# Interface edits in a nanobody designed against a recombinase catalytic domain

A cysteine on a β-strand, its backbone available for hydrogen bonding, marked the site, beside a helix bearing both hydrophobic and charged side chains. The target was a resolvase/invertase-type recombinase catalytic domain-containing protein from Alphaproteobacteria, and the binder was a 116-residue nanobody. All structures, and all gains, losses and ties, were computed rather than measured.

Target sequence: MTRAAIYARYSSDRQRDASLEDQMRVCQDRAEREGWTVTTCFGDRAISGASLLRKGLQDLIAEATAGRIEIVLTEALDRLNRDQADVATIYKQLSFAGVRIVTLSEG

Starting nanobody: EVQLVESGGGQVETGGSLRLSCQASGSDFSEAVMAWFRQRPGKEREFVATIGGKDDRTTYGSSVKGRFTISRDNAKSTVYLQMNSLKPEDTAVYYCYALSDYGQSWGQGTQVTVSS

In silico complex, binder last:
Amino acid sequence: MTRAAIYARYSSDRQRDASLEDQMRVCQDRAEREGWTVTTCFGDRAISGASLLRKGLQDLIAEATAGRIEIVLTEALDRLNRDQADVATIYKQLSFAGVRIVTLSEG
Amino acid sequence: EVQLVESGGGQVETGGSLRLSCQASGSDFSEAVMAWFRQRPGKEREFVATIGGKDDRTTYGSSVKGRFTISRDNAKSTVYLQMNSLKPEDTAVYYCYALSDYGQSWGQGTQVTVSS
Repeated sequence: MTRAAIYARYSSDRQRDASLEDQMRVCQDRAEREGWTVTTCFGDRAISGASLLRKGLQDLIAEATAGRIEIVLTEALDRLNRDQADVATIYKQLSFAGVRIVTLSEG
Repeated sequence: EVQLVESGGGQVETGGSLRLSCQASGSDFSEAVMAWFRQRPGKEREFVATIGGKDDRTTYGSSVKGRFTISRDNAKSTVYLQMNSLKPEDTAVYYCYALSDYGQSWGQGTQVTVSS
């Protein structure tokens, strides 16, 4: 059984960004197609400028390092990172925990 | 932070029905994505159903599709799970879940037991 967590990052700008519910819906649909069990979801609100408090992402990393998931499902890679140093750190933490990142744009 | 309280769990015979309720307190219920998860004995917690805050669109896990219906009443800040045609494998602790601008919240869970 492959366990997955969904991660969403969204803004209140309804004209430009997929809503939280759209991101969750499309990620749930992907998990169903793959036969993955979605065990939890995490999310953060995108605030104008960089947000330094990303509790959803921190909780996701904790879930991964505790060995409770194998997949992180997210709409696009830019939902996960704040900047380039952040990307490298997130990837290392997930990779060492044996967790694969799956995006809907690249599968 | 949104606080969630589930109710409506209990014992029911195979083929029976139950309706779970989840009362939300706090801000932003009407824009929160609401969901139900369950944890069957000896199994991982699993997705059951979700309903959007903006458009009320629903998604269901394959094992419950056609039997369970999620709905929400924004005036009462309540989400429901109508469970029909219950089977023993539906026995689980059912958890209400909310994801909003202020993060995610889980209820404490309500036990549903389906006897054969």

Numbering ran sequentially along each chain, without an antibody scheme. In the starting model, binder framework residues Phe37, Phe47 and Trp106 lay along target residues 38–40, CDR1 and CDR2 faced the helix, and CDR3 reached target Cys41 and Arg45. Each mutant was made from, and compared with, the best design so far, called the parent sequence.

## Mutant 1

Tyr97→Phe/Leu99→Trp drew a computed call of no difference. Binder Phe97 still packed against target Cys41 but lacked the hydroxyl that had bonded to its backbone. Trp99 kept the leucine's contacts with target Leu20, Met24 and Gly43 and added Ala8, Cys41 and Phe42. Extra packing may have offset the lost bond; neither edit was kept.

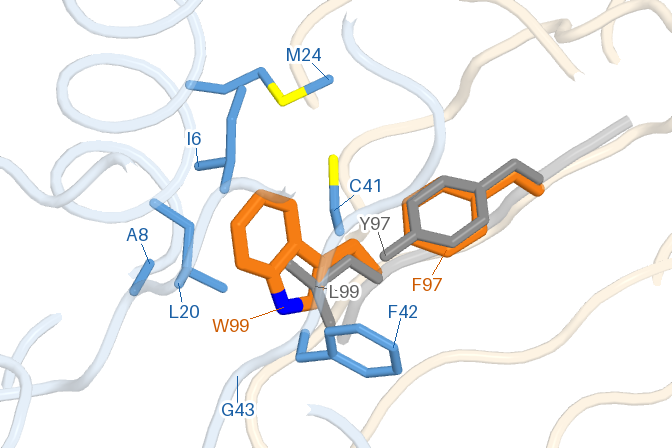
Leu99→Trp and Tyr97→Phe near target Leu20, Met24 and Cys41, with old side chains gray, new ones orange and target residues blue. Only one of the repeated predictions is pictured each time, with dashes for its possible hydrogen bonds; some don't hold up in repeat predictions, and the text doesn't count them.

## Mutant 2

The predicted affinity class for Lys54→Phe/Thr59→Ile was unaltered. Binder Lys54 and Thr59 had only grazed the helix, whereas Phe54 rested against target Arg14 and Ile59 against Glu21 and Arg25. The backbone of binder Gly53 also bonded to target Glu21. These added contacts brought no evident benefit, and the parent sequence stood.

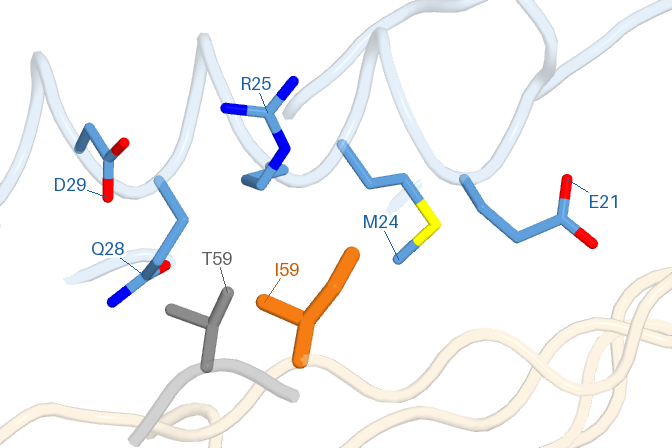
Thr59→Ile with target Glu21, Arg25 and Gln28.

## Mutant 3

Glu31→Asp, compared with the parent sequence, was predicted to preserve affinity. Neither acid made a lasting target contact from this CDR1 position, so shortening the side chain while keeping its charge probably changed little. The edit was not retained.

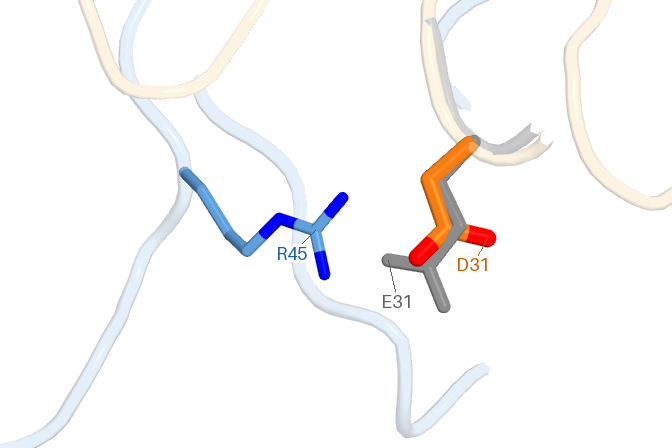
Glu31→Asp near target Arg45, with the old binder laid onto the new pose.

## Mutant 4

Against the parent sequence, Thr59→Asp/Tyr97→Ile/Ser100→Tyr lost heavily on predicted binding and was discarded. The complex could not be modelled reliably. The edits removed the binder tyrosine that had engaged target Cys41, put an acid near target Asp29, and enlarged a CDR3 serine that had no stable contact. Any of these could have contributed.

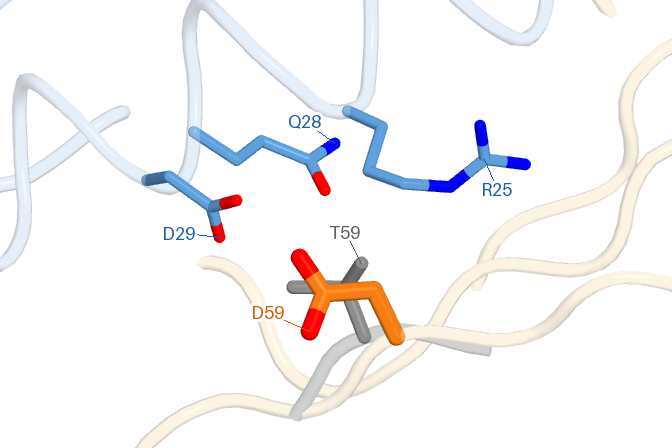
Thr59→Asp with target Arg25, Gln28 and Asp29.

## Mutant 5

Relative to the parent sequence, Glu31→Trp/Gly52→Tyr was predicted to strongly disfavor complex formation and was dropped. No dependable pose emerged. Binder Glu31 had been largely free of the target, while Gly52 in CDR2 had skimmed target Glu21. A ring might not have fitted there, although its effect was inseparable from the tryptophan's.

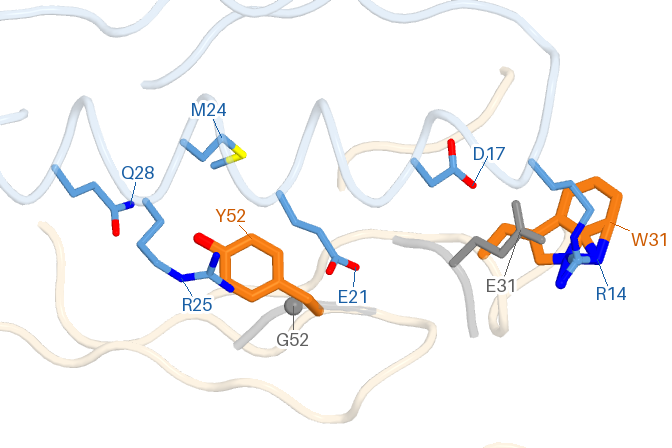
Gly52→Tyr and Glu31→Trp with target Arg14, Asp17, Glu21 and Met24.

## Mutant 6

Against the target, the Gly52→His/Lys54→Asp/Asp101→Ile mutant was predicted to perform far worse than the parent sequence, which stood. Its placement was uncertain. Isoleucine could reproduce neither binder Asp101's hydrogen bond to target Tyr10 nor its salt bridge to target Arg45. The CDR2 edits also brought bulk and negative charge near target Glu21, possibly compounding the loss.

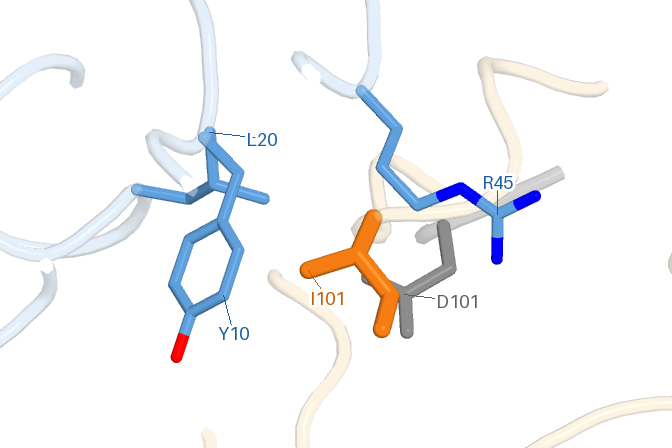
Asp101→Ile with target Tyr10, Leu20 and Arg45.

## Mutant 7

For Asp55→Thr/Tyr97→Gly, the computed call was far worse. Binder Asp55 had paired with target Arg25, despite lying near the like-charged Glu21, and binder Tyr97 had engaged target Cys41. Removing both the charge and the ring plausibly explained why no convincing complex was modelled. Neither edit was kept.

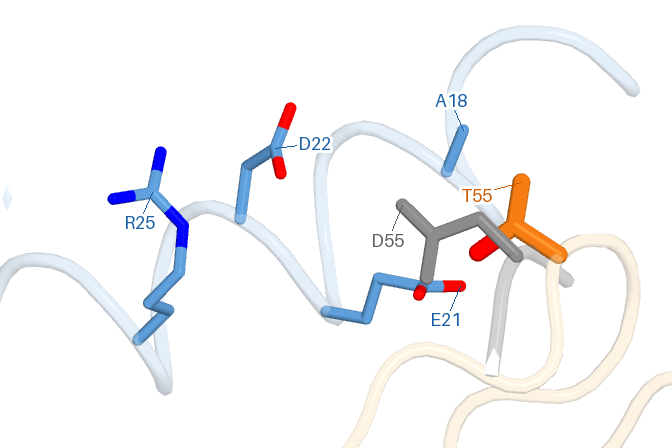
Asp55→Thr with target Glu21, Asp22 and Arg25.

## Mutant 8

Predicted affinity for Gly52→Asn/Lys54→Arg/Tyr102→Glu was classed as improved. Where glycine had merely brushed target Glu21, binder Asn52 packed against it and formed a hydrogen bond, and binder Asp55 no longer sat near that acid. Arg54 lay against target Arg14 despite their shared charge, while Glu102 just reached target Lys55, unlike the uninvolved tyrosine. An amide donating to a carboxylate was a plausible source of the gain, though no edit was isolated. All three entered the parent sequence.

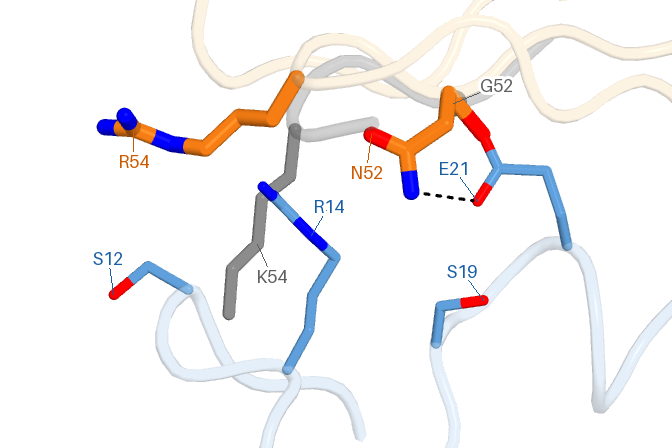
Lys54→Arg and Gly52→Asn with target Arg14, Ser19 and Glu21, the old binder laid onto the new pose.

## Mutant 9

Ala32→Leu/Gly53→Pro was predicted to enhance affinity over the parent sequence. Contacts did not explain this: neither new residue touched the target consistently, and binder Gly53's faint contact with target Glu21 disappeared. Proline may have stiffened CDR2, or leucine improved packing around CDR1. Both were carried forward.

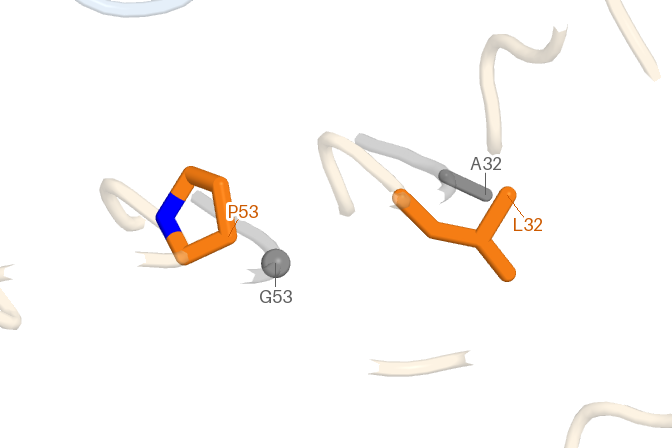
Gly53→Pro and Ala32→Leu, with no target residue close enough to draw.

## Mutant 10

Against the parent sequence, Glu31→Leu/Ser100→Thr was expected to lose on binding by a wide margin and was rejected. Binder position 31 traded glancing contacts with target Ser12 and Arg45 for equally faint ones with Arg14 and Asp17. Thr100 gained a backbone hydrogen bond with target Tyr10, but binder Leu99 stopped packing on that ring. The branched threonine may have disturbed CDR3, or the lost acid may have mattered.

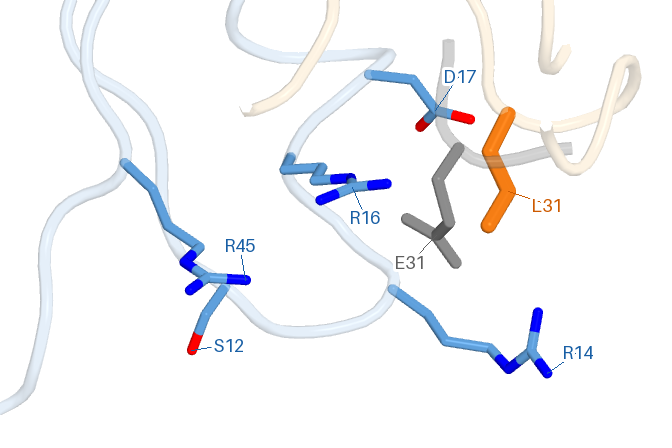
Glu31→Leu with target Ser12, Arg14, Asp17 and Arg45.

## Mutant 11

Relative to the parent sequence, Val33→Ser seemed to favor complex formation in the model and was adopted. This CDR1 position exchanged packing on target Leu20 for a hydrogen bond to Glu21. Elsewhere, binder Arg57 no longer lay near the like-charged target Arg25, and Asp101 lost its packing on target Arg45 but kept the salt bridge. As a lone edit, serine earned the credit, probably because its small hydroxyl suited the neighboring carboxylate.

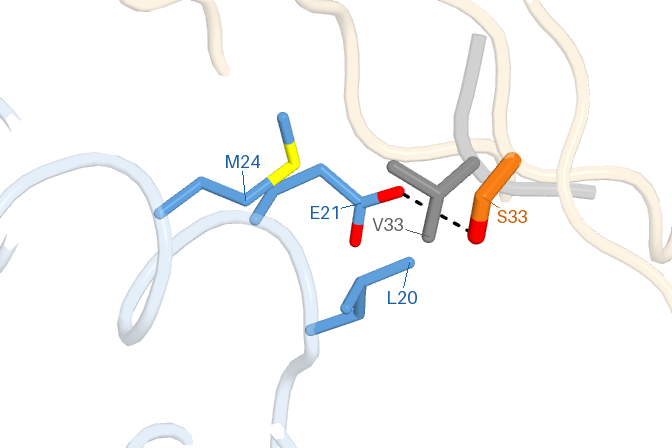
Val33→Ser with target Leu20, Glu21 and Met24.

## Mutant 12

The Thr59→Glu/Leu99→Phe mutant was computed to perform far worse against the target than the parent sequence, which was retained. The contacts offered little explanation. Binder position 59 still leaned on target Arg25, position 99 still met target Tyr10, Leu20 and Gly43, and Asp101 regained packing on target Arg45. Size alone at 99 was a doubtful cause, since mutant 1 had tolerated tryptophan.

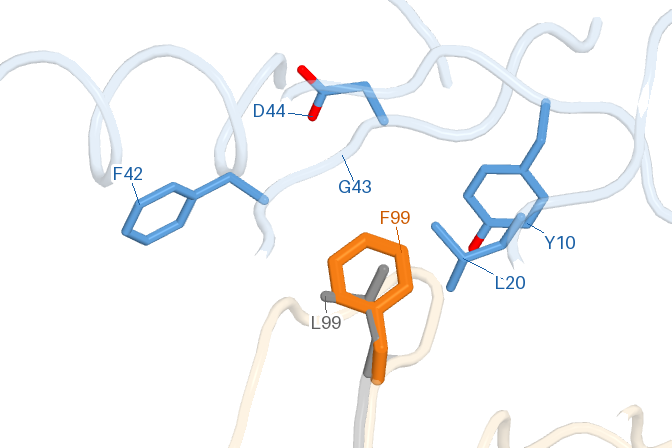
Leu99→Phe with target Tyr10, Leu20 and Gly43.

## Mutant 13

The computed call on Thr50→Asn/Tyr97→Leu/Glu102→Gln was worse. Binder position 50 moved from target Glu21 to Met24, Ser33 and Asn52 lost their hydrogen bonds to Glu21, and Asn52 lost another to target Ser19. Leu97 scarcely reached target Cys41, and position 102 remained peripheral. New contacts, including a salt bridge from binder Glu31 to target Arg45, apparently did not compensate. The edits were dropped.

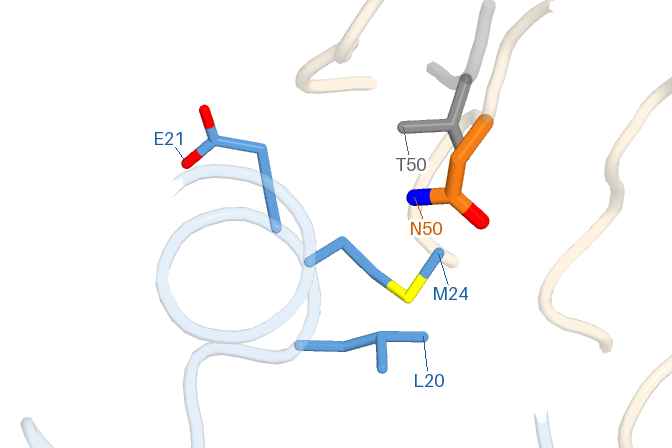
Thr50→Asn with target Leu20, Glu21 and Met24.

## Mutant 14

The predicted affinity class for Tyr97→Val/Ser100→Asn/Gln104→Arg was severely compromised. Binder Val97 fell short of target Cys41, which Phe37, Leu99 and Arg104 now touched instead. Arg104 preserved the glutamine's contacts with target Thr40 and Phe42, and Asn100 gained a backbone hydrogen bond with target Tyr10, but Leu99 left Tyr10 and Gly43. CDR3 may have rearranged around the missing ring. The parent sequence stood.

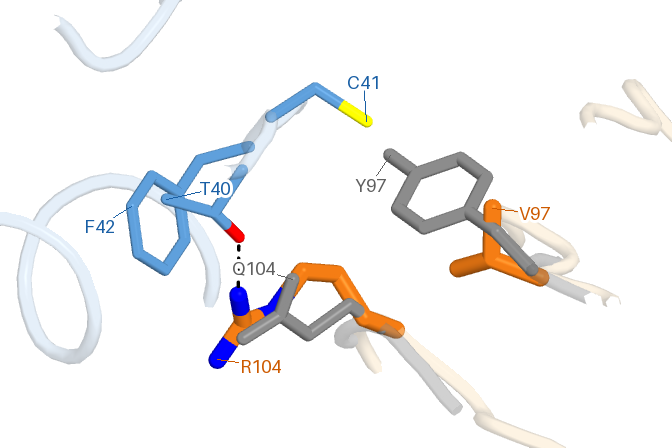
Gln104→Arg and Tyr97→Val with target Thr40, Cys41 and Phe42.

## Mutant 15

Thr50→Asp/Ser100→Arg/Asp101→Tyr, compared with the parent sequence, was predicted to reduce affinity sharply and was discarded. Without a trustworthy pose, charge mismatch was only an inference. An acid replaced the binder threonine resting on target Glu21, while CDR3 lost its salt bridge to target Arg45 and gained a positive charge nearby.

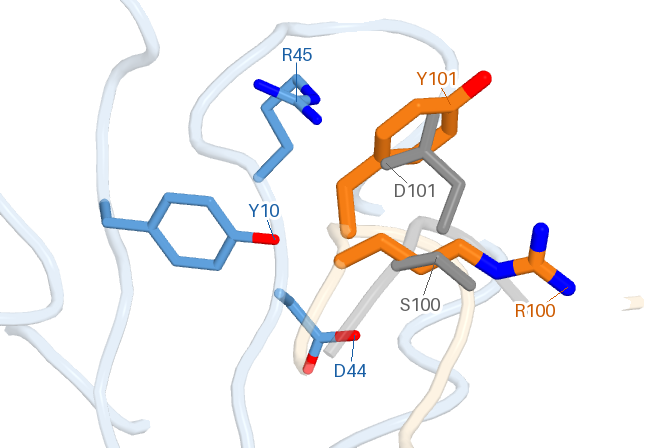
Asp101→Tyr and Ser100→Arg with target Tyr10, Asp44 and Arg45, the mutant laid onto the earlier design's pose.

## Mutant 16

Against the parent sequence, Thr50→Tyr/Ile51→Tyr/Thr59→Trp likely lost on modelled binding. Binder Tyr50 and Trp59 spread over target Glu21 and Met24, with Trp59 still on Arg25, while Tyr51 made no persistent contact. However, binder Asn52 lost its bonds to target Ser19 and Glu21, Phe47 left target Met24, and Arg54 approached the like-charged target Arg45. Aromatic coverage seemed a poor substitute for those interactions, and nothing was kept.

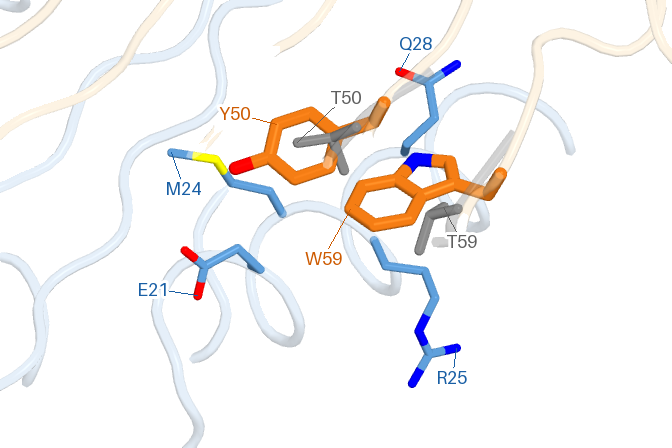
Thr59→Trp and Thr50→Tyr with target Glu21, Met24 and Arg25.

## Mutant 17

Relative to the parent sequence, Ser33→Val/Asn52→Phe/Ser100→Leu was predicted to greatly disfavor complex formation and was rejected. Binder Val33 returned to target Leu20 and Phe52 lay on Glu21 and Met24, but neither side chain could hydrogen bond. Leu100, like the serine, only brushed target Tyr10. The pose shifted, taking binder Thr50 off target Glu21 and Thr59 off Arg25, perhaps because Glu21 had lost both donors.

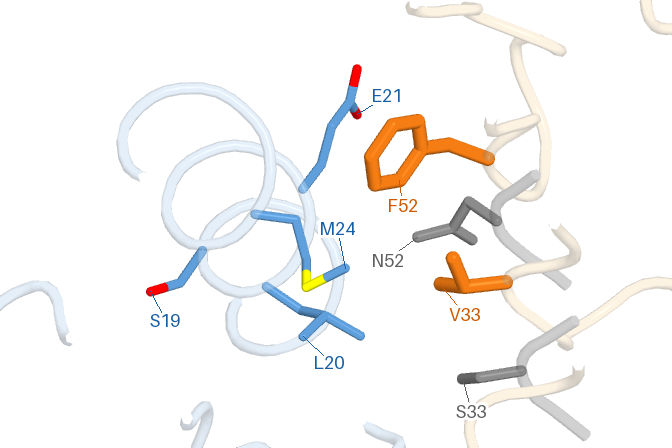
Asn52→Phe and Ser33→Val with target Ser19, Leu20, Glu21 and Met24.

## The final design and the target's preferences

Mutant 11 was the best overall, with a confidently modelled interface and predicted binding far better than the start's. It carried Ala32→Leu/Val33→Ser/Gly52→Asn/Gly53→Pro/Lys54→Arg/Tyr102→Glu.

Final nanobody: EVQLVESGGGQVETGGSLRLSCQASGSDFSELSMAWFRQRPGKEREFVATINPRDDRTTYGSSVKGRFTISRDNAKSTVYLQMNSLKPEDTAVYYCYALSDEGQSWGQGTQVTVSS

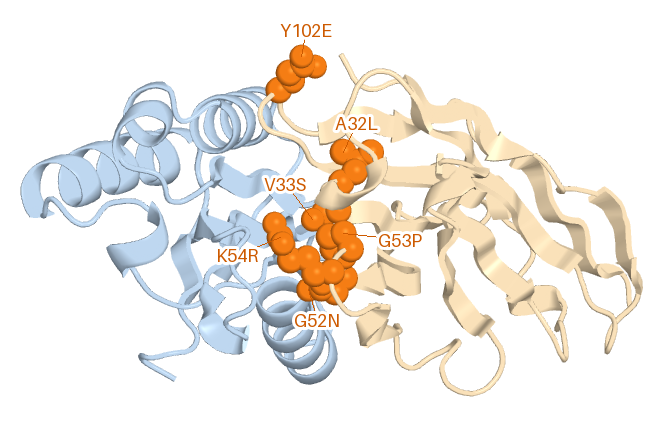
The whole final complex, target pale blue and binder pale orange, with side chains that differ from the start as orange spheres.

The predictions favored compact hydrogen-bond donors around target Glu21: binder Ser33 and Asn52, with Thr50 packed alongside. Leu32 and Pro53 helped as a pair, possibly by shaping the loops. In CDR3, the models favored an aromatic residue at 97 against target Cys41, leucine at 99 against target Tyr10 and Leu20, and an acid at 101 facing target Arg45. Binder Phe37, Arg45, Phe47 and Trp106 held target residues 38–40, although they were never varied.

The predictions argued against rings at binder position 52, acids at 59, hydrophobic residues at 31, nonaromatic residues at 97, and replacement of Thr50, Ser100 or Asp101. Each caution came from combined edits, so individual blame remained uncertain. Overall, the models favored satisfying the target's polar groups over adding bulk.